Biochemist: The target is an ATP-cone domain-containing protein from Candidatus Saccharibacteria.

Target sequence: MRKKNSENLPVTDKLIKKILKTECKIENIPELDAQTVEFIVKKVVAWAEKKTIVTQSEFDKKLANEVKKFNTDLGFMIEQRNKLV

Starting nanobody, numbered sequentially: QVQLVESGGGLVQAGGSLRLSCAASGRTFSIKAMGWFRQAPGKEREFVAAIFLEVGLTYYADSVKGRFTISRDNAKNTVYLQMNSLKPEDTAVYYCAASVNGYNYRRPEYYDYWGQGTQVTVSS

Predicted starting complex, target first:
Amino acid sequence: MRKKNSENLPVTDKLIKKILKTECKIENIPELDAQTVEFIVKKVVAWAEKKTIVTQSEFDKKLANEVKKFNTDLGFMIEQRNKLV
Amino acid sequence: QVQLVESGGGLVQAGGSLRLSCAASGRTFSIKAMGWFRQAPGKEREFVAAIFLEVGLTYYADSVKGRFTISRDNAKNTVYLQMNSLKPEDTAVYYCAASVNGYNYRRPEYYDYWGQGTQVTVSS
């Protein structure tokens, strides 16, 4: 139980782009603008690089918060995508 | 509730410049994006520029890239459109718009609040 183990999640631009594309498809909405995606990727990757350990829960929350600056509903969906287990 | 008021329109010669302003009042903290649209007589309202207010990221229609600049003064809740190298085809009513969701900023149906518009006329 509890939070994720100390496993370090490799946060990459490909991972973030895949998640954003998948969530837009699930919600049946157009993909985010490429400029928006690149901004989000840069912020999340830079954040991850400053951390010793990034868990799945921390990553999901950070990604969701950055997306909410552009689209509140999509950000909420990203935040919830792994919580119903 | 958000109210938007545009200003700065007018008559200008081709090659000239104008600066439009859009002042937002009310529950402005709920706004994710603000943008400018324009509508020429007999045409549909078209996207010009948008800015995401928290991060300052900007987007432009291809027809105005390099000539127009959108910016924001958060202290005044005002968004600006600097229009340089104006052409007769830029003649239109320019509308300020605000979106609480921010998604699909290029489409007018995704904007929740609109100003009354300001006329820009570019003479040859």

Structural biologist: Every effect described here rests on how a model rates a predicted interface, so structures and outcomes alike are computed, not measured.

Biochemist: The first trial edits the nanobody's CDR2 with Val55Tyr. What does the valine touch?

Structural biologist: It rests against the target's Phe39, Lys69 and Phe70. By the model, the variant is far less likely to bind, and the start remains our template. No reliable pose emerges; the ring is probably too large for this spot.

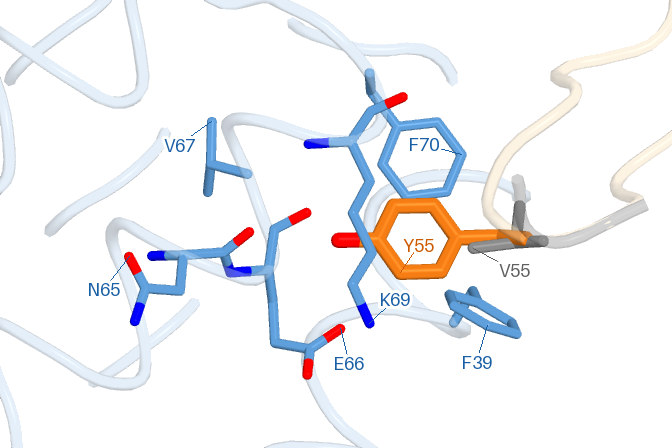
Val55Tyr laid onto the earlier pose near target Phe39, Lys69 and Phe70, with the old side chain gray, the new one orange and target residues blue. Dashes in these pictures mark polar contacts in a single prediction; the discussion ignores those that don't recur across predictions.

Biochemist: What about Lys32Ile, in CDR1?

Structural biologist: The lysine hydrogen-bonds to the backbone of target Lys68. The predicted chance of binding is about unchanged, so lysine stays. Isoleucine meets target Thr72 instead, and binder Asn101 gains a hydrogen bond to that threonine, perhaps offsetting the loss.

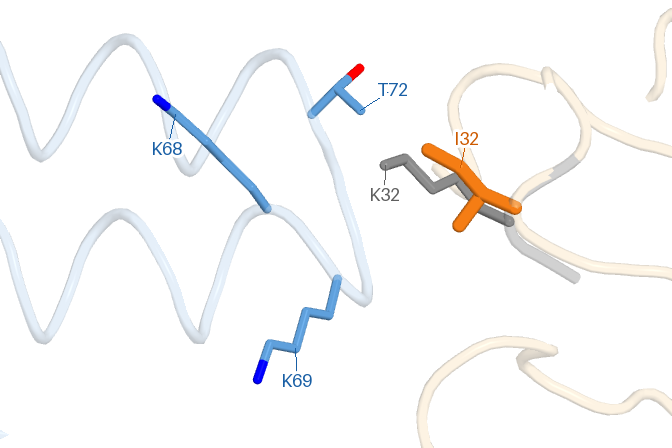
Lys32Ile with target Lys68, Lys69 and Thr72.

Biochemist: And Val55Met?

Structural biologist: This again replaces the valine against target Phe39, Lys69 and Phe70. The model finds binding far less likely and cannot place the nanobody with confidence. Methionine is hydrophobic but longer, suggesting that the site needs a compact side chain.

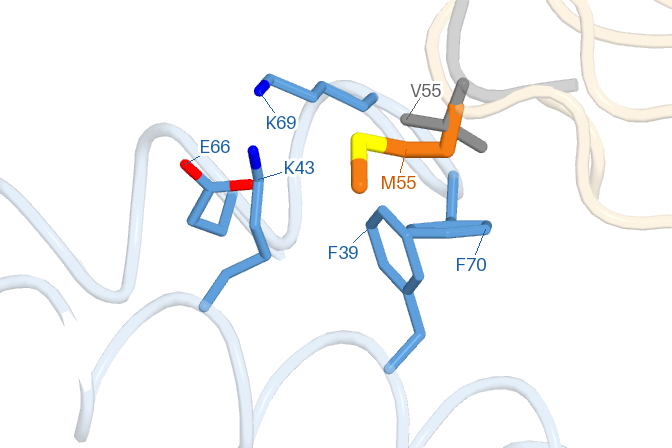
Val55Met laid onto the earlier pose near target Phe39, Lys69 and Phe70.

Biochemist: In CDR3, how does Tyr103Glu fare?

Structural biologist: The tyrosine lies against target Ile29 and Asn71. The variant is about as likely to bind, by the model, and the template stands. Glutamate still touches Ile29 but nears the like-charged Asp73, while binder Asn101 gains a hydrogen bond to that aspartate's backbone. The ring seems dispensable.

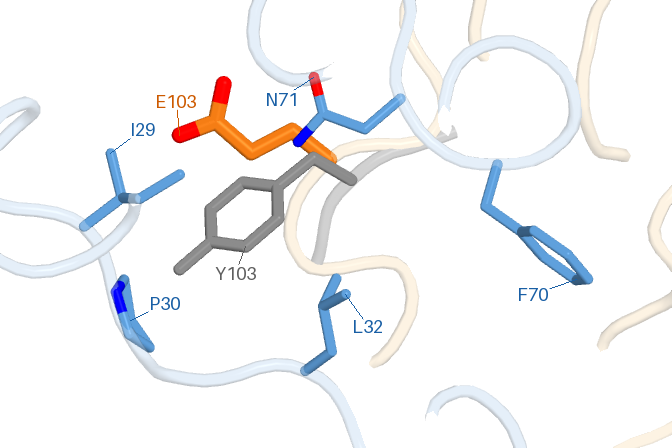
Tyr103Glu with target Ile29, Phe70 and Asn71.

Biochemist: What does Tyr103Gly do?

Structural biologist: It removes the side chain touching target Ile29 and Asn71. The model makes this design more likely to bind, and it becomes the template. Gly103 forms a backbone-to-backbone hydrogen bond with target Phe70, and binder Asn101 settles against Thr72. Glycine probably lets the loop approach more closely.

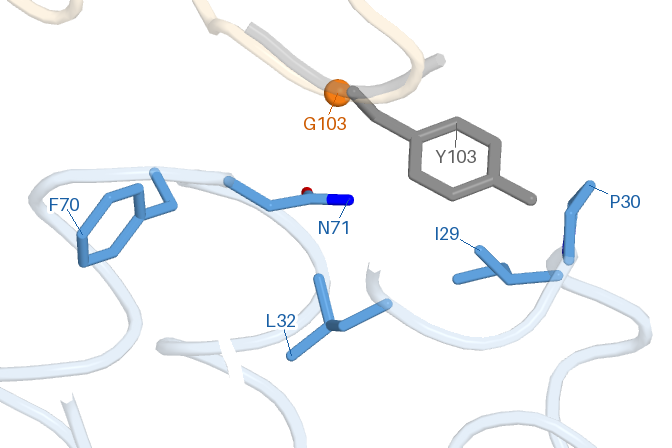
Tyr103Gly with target Ile29, Phe70 and Asn71.

Biochemist: And Lys32Ile on this template?

Structural biologist: Here the lysine lies along target Lys68 and Lys69. Binding is now far less likely, by the model, so lysine stays. Isoleucine only grazes target Lys68, Lys69, Phe70 and Thr72, and binder Asn101 stops packing against Thr72. Lysine's reach may matter more with the altered CDR3: an edit's effect can depend on its background.

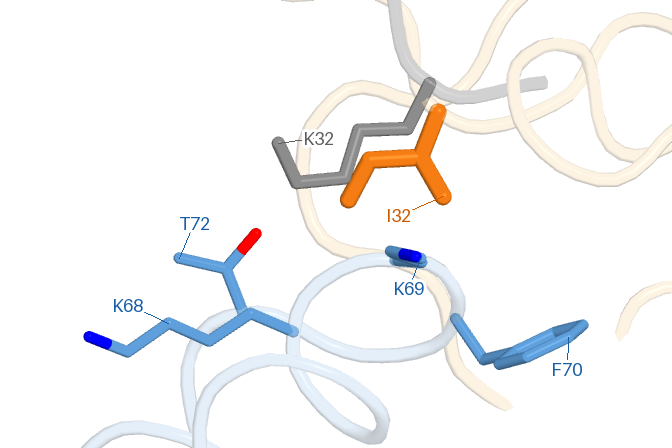
Lys32Ile with target Lys68, Lys69, Phe70 and Thr72.

Biochemist: How about Asn101Trp, in CDR3?

Structural biologist: The asparagine sits against target Thr72, their backbones hydrogen-bonded. With tryptophan, the model considers binding less likely, and the edit is dropped. Both contacts persist, so they don't explain the decline; the bulky ring may be awkward to accommodate.

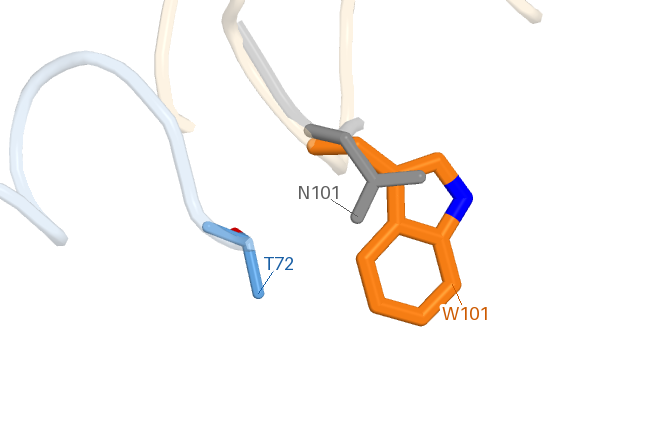
Asn101Trp with target Thr72.

Biochemist: What happens with Phe52Leu, in CDR2?

Structural biologist: Phe52 presses against the target's Phe70. The edit leaves the nanobody far less likely to bind, by the model, and phenylalanine stays. There is no dependable pose to inspect, but leucine presumably cannot reproduce the fit of a flat aromatic ring.

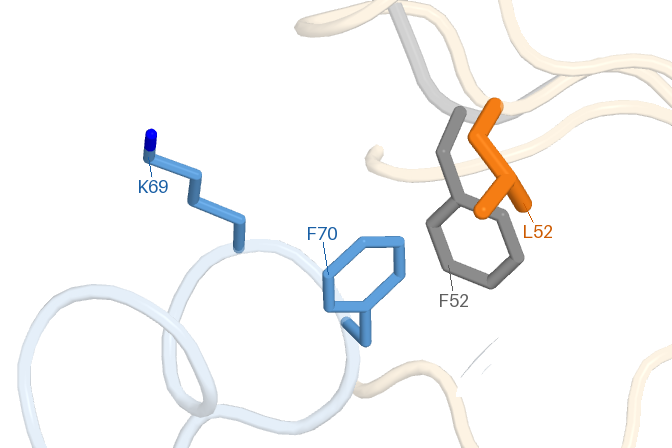
Phe52Leu with target Lys69 and Phe70.

Biochemist: And Gly103Leu?

Structural biologist: The glycine makes the backbone hydrogen bond with target Phe70. Leucine is less likely to bind in the model, so we keep glycine. That bond disappears, leucine merely brushes Phe70 and Asn71, and binder Asn101 loses its packing against Thr72. A side chain here seems to hold the loop away.

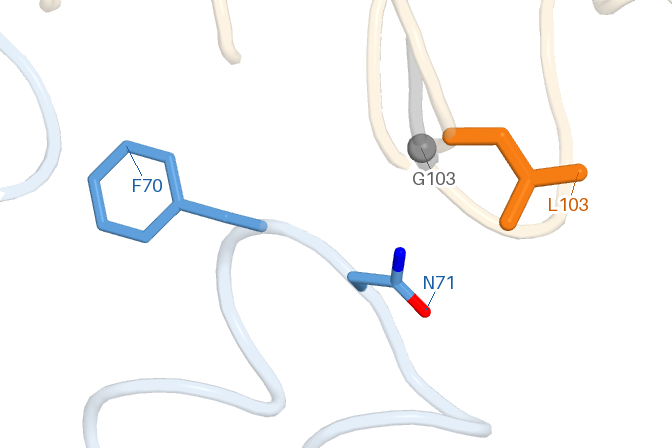
Gly103Leu with target Phe70 and Asn71.

Biochemist: What does the model make of Tyr59Val, in CDR2?

Structural biologist: The tyrosine covers target Asp33 and Gln35 and hydrogen-bonds to Thr36. Binding becomes far less likely, by the model, and the template is unchanged. Valine reaches only Gln35, binder Thr58 loses its backbone hydrogen bond to that glutamine, and CDR3's contacts rearrange. The long, hydroxyl-tipped ring probably anchors this side.

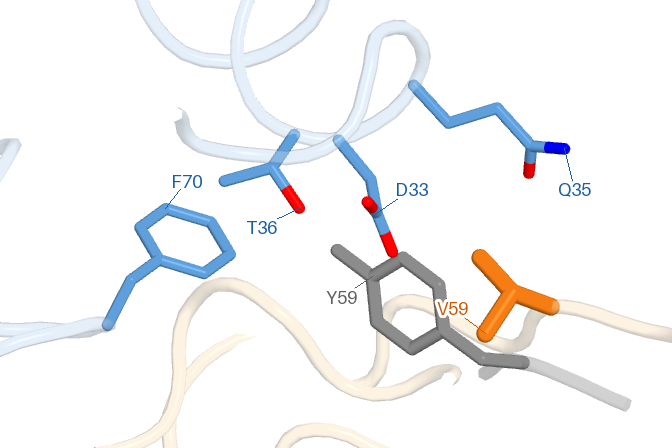
Tyr59Val with target Asp33, Gln35 and Thr36.

Biochemist: What about Asn104Asp, in CDR3?

Structural biologist: Asn104 has no consistent contact with the target. The model rates the variant more likely to bind, making it the new template. Aspartate just skims target Pro30, and binder Lys32 gains contact with Thr72. That hardly explains the gain, which may come through the loop's shape.

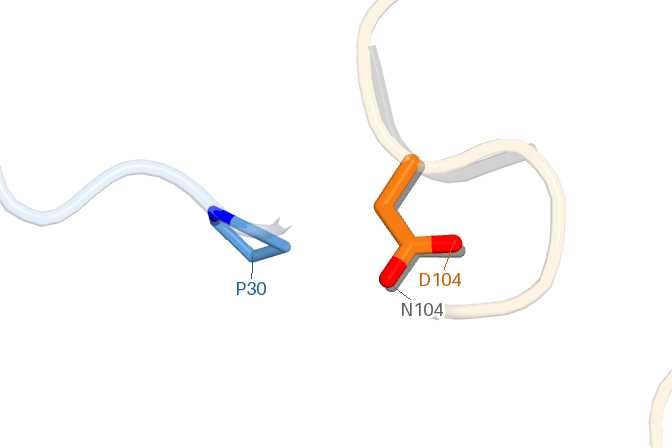
Asn104Asp with target Pro30.

Biochemist: Next door, how does Tyr105His do?

Structural biologist: The tyrosine lies against target Asp33 and hydrogen-bonds to it. Histidine makes binding more likely, by the model, and joins the template. It keeps the packing without the hydrogen bond. A smaller polar ring may suit the aspartate's surroundings, though the contacts don't establish why.

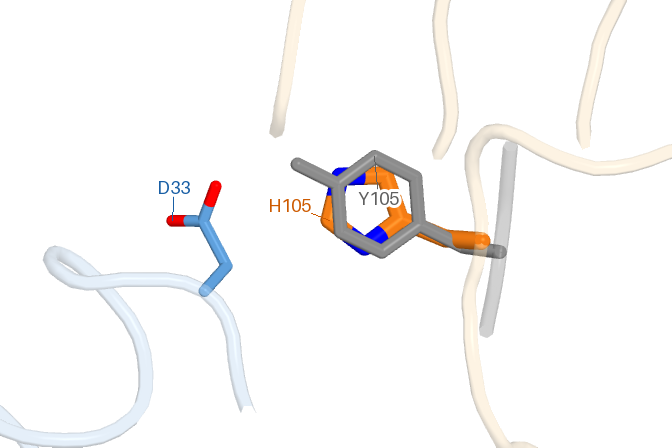
Tyr105His with target Asp33.

Biochemist: And Tyr59Trp?

Structural biologist: Tyr59 still covers target Asp33 and Gln35 and bonds to Thr36. This variant is far less likely to bind, by the model, so tyrosine stays. Tryptophan touches all three but hydrogen-bonds to Gln35 instead, and binder Lys32 leaves Thr72. Aromatic bulk apparently cannot replace a well-placed hydroxyl.

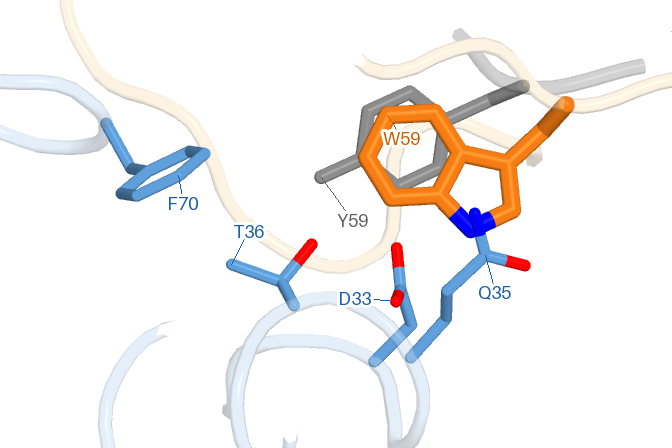
Tyr59Trp with target Asp33, Gln35 and Thr36.

Biochemist: What of Tyr59Asp?

Structural biologist: It replaces the same tyrosine against target Asp33, Gln35 and Thr36. The modelled likelihood of binding falls sharply, and the template holds. Aspartate loses those contacts and puts a negative charge near Asp33. Binder Asp104 gains packing against Pro30, but Val55 loses Lys69. Repulsion probably compounds the loss of the ring.

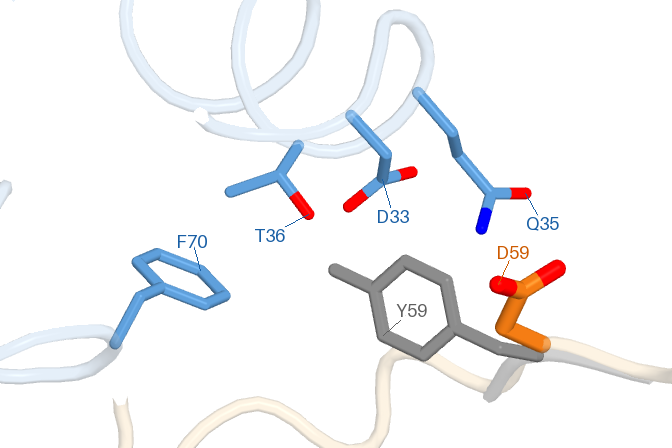
Tyr59Asp with target Asp33, Gln35 and Thr36.

Biochemist: How does Phe52Trp fare?

Structural biologist: Phe52 has its contact with target Phe70. According to the model, tryptophan is far less likely to bind, and it is not kept. It still meets Phe70, and binder Tyr59 gains a hydrogen bond to Thr36's backbone, so the contacts don't explain the drop. Taken with leucine, it suggests a tight requirement on size and shape.

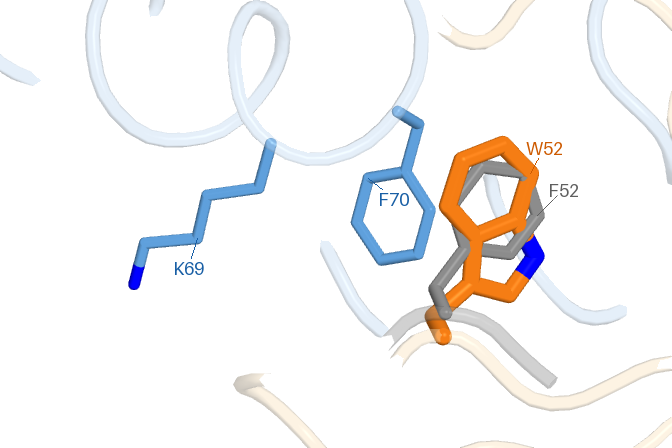
Phe52Trp with target Lys69 and Phe70.

Biochemist: And Tyr110Gln, in CDR3?

Structural biologist: The tyrosine rests on target Pro30. The model judges the variant far less likely to bind, so tyrosine remains. Glutamine still touches Pro30, but binder Asn101 loses its packing and backbone-to-backbone bond with Thr72, and Lys32 shifts from Thr72 toward Lys68 and Phe70. Aromatic rings stack well on proline, and this one may also brace the loop.

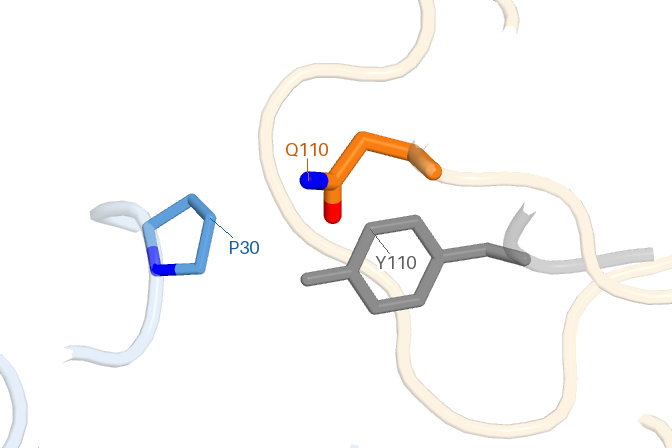
Tyr110Gln with target Pro30.

Biochemist: What does Asn101Leu do?

Structural biologist: Asn101 now packs against target Thr72 and hydrogen-bonds to it through both backbone and side chain. By the model, binding is neither more nor less likely to any real degree, and asparagine stays. Leucine loses the side-chain bond but keeps the rest. Given the tryptophan result, modest size seems to matter more than polarity.

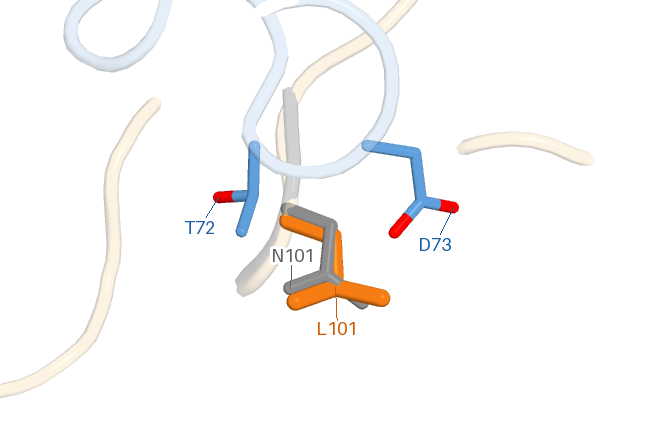
Asn101Leu with target Thr72 and Asp73.

Biochemist: Which design is best overall?

Structural biologist: The one carrying Tyr103Gly/Asn104Asp/Tyr105His. By the model, it is far more likely to bind than the start, and its interface is confidently predicted.

Its sequence: QVQLVESGGGLVQAGGSLRLSCAASGRTFSIKAMGWFRQAPGKEREFVAAIFLEVGLTYYADSVKGRFTISRDNAKNTVYLQMNSLKPEDTAVYYCAASVNGGDHRRPEYYDYWGQGTQVTVSS

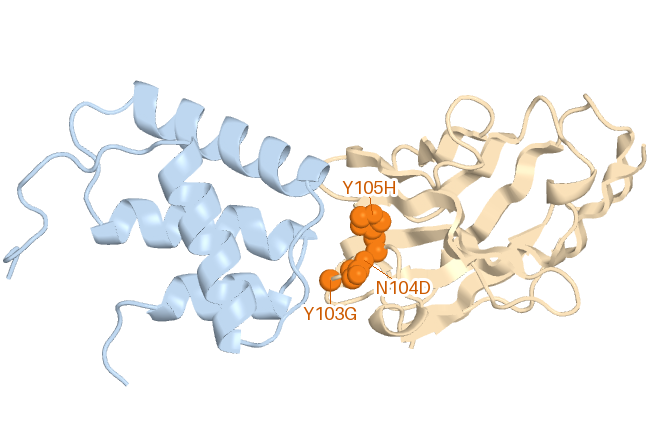
The final complex, with the target pale blue, the binder pale orange and the side chains that differ from the start as orange spheres.

Biochemist: So what does this target want from a binder?

Structural biologist: The predictions favor a closely fitted hydrophobic CDR2 against the target's helical Phe39 and Phe70: a phenyl ring at binder position 52, compact Val55, and Leu57 alongside, though that one is untested. Binder Tyr59 supplies a ring over target Asp33 and Gln35 and a hydroxyl for Thr36. In CDR1, long Lys32 reaches target Lys68 and Thr72.

In CDR3, they favor backbone hydrogen bonds, from Gly103 to target Phe70 and from a modest-sized residue at 101 to Thr72. They also favor Asp104, for unclear reasons, His105 against target Asp33 and aromatic Tyr110 on Pro30. Binder Arg106, never edited, forms a salt bridge with Asp33.

The predictions argue against resizing binder positions 52, 55 or 59, placing negative charge at 59 beside target Asp33, adding bulk at 101 or 103, and giving up Tyr110's ring or, with this CDR3, Lys32's reach.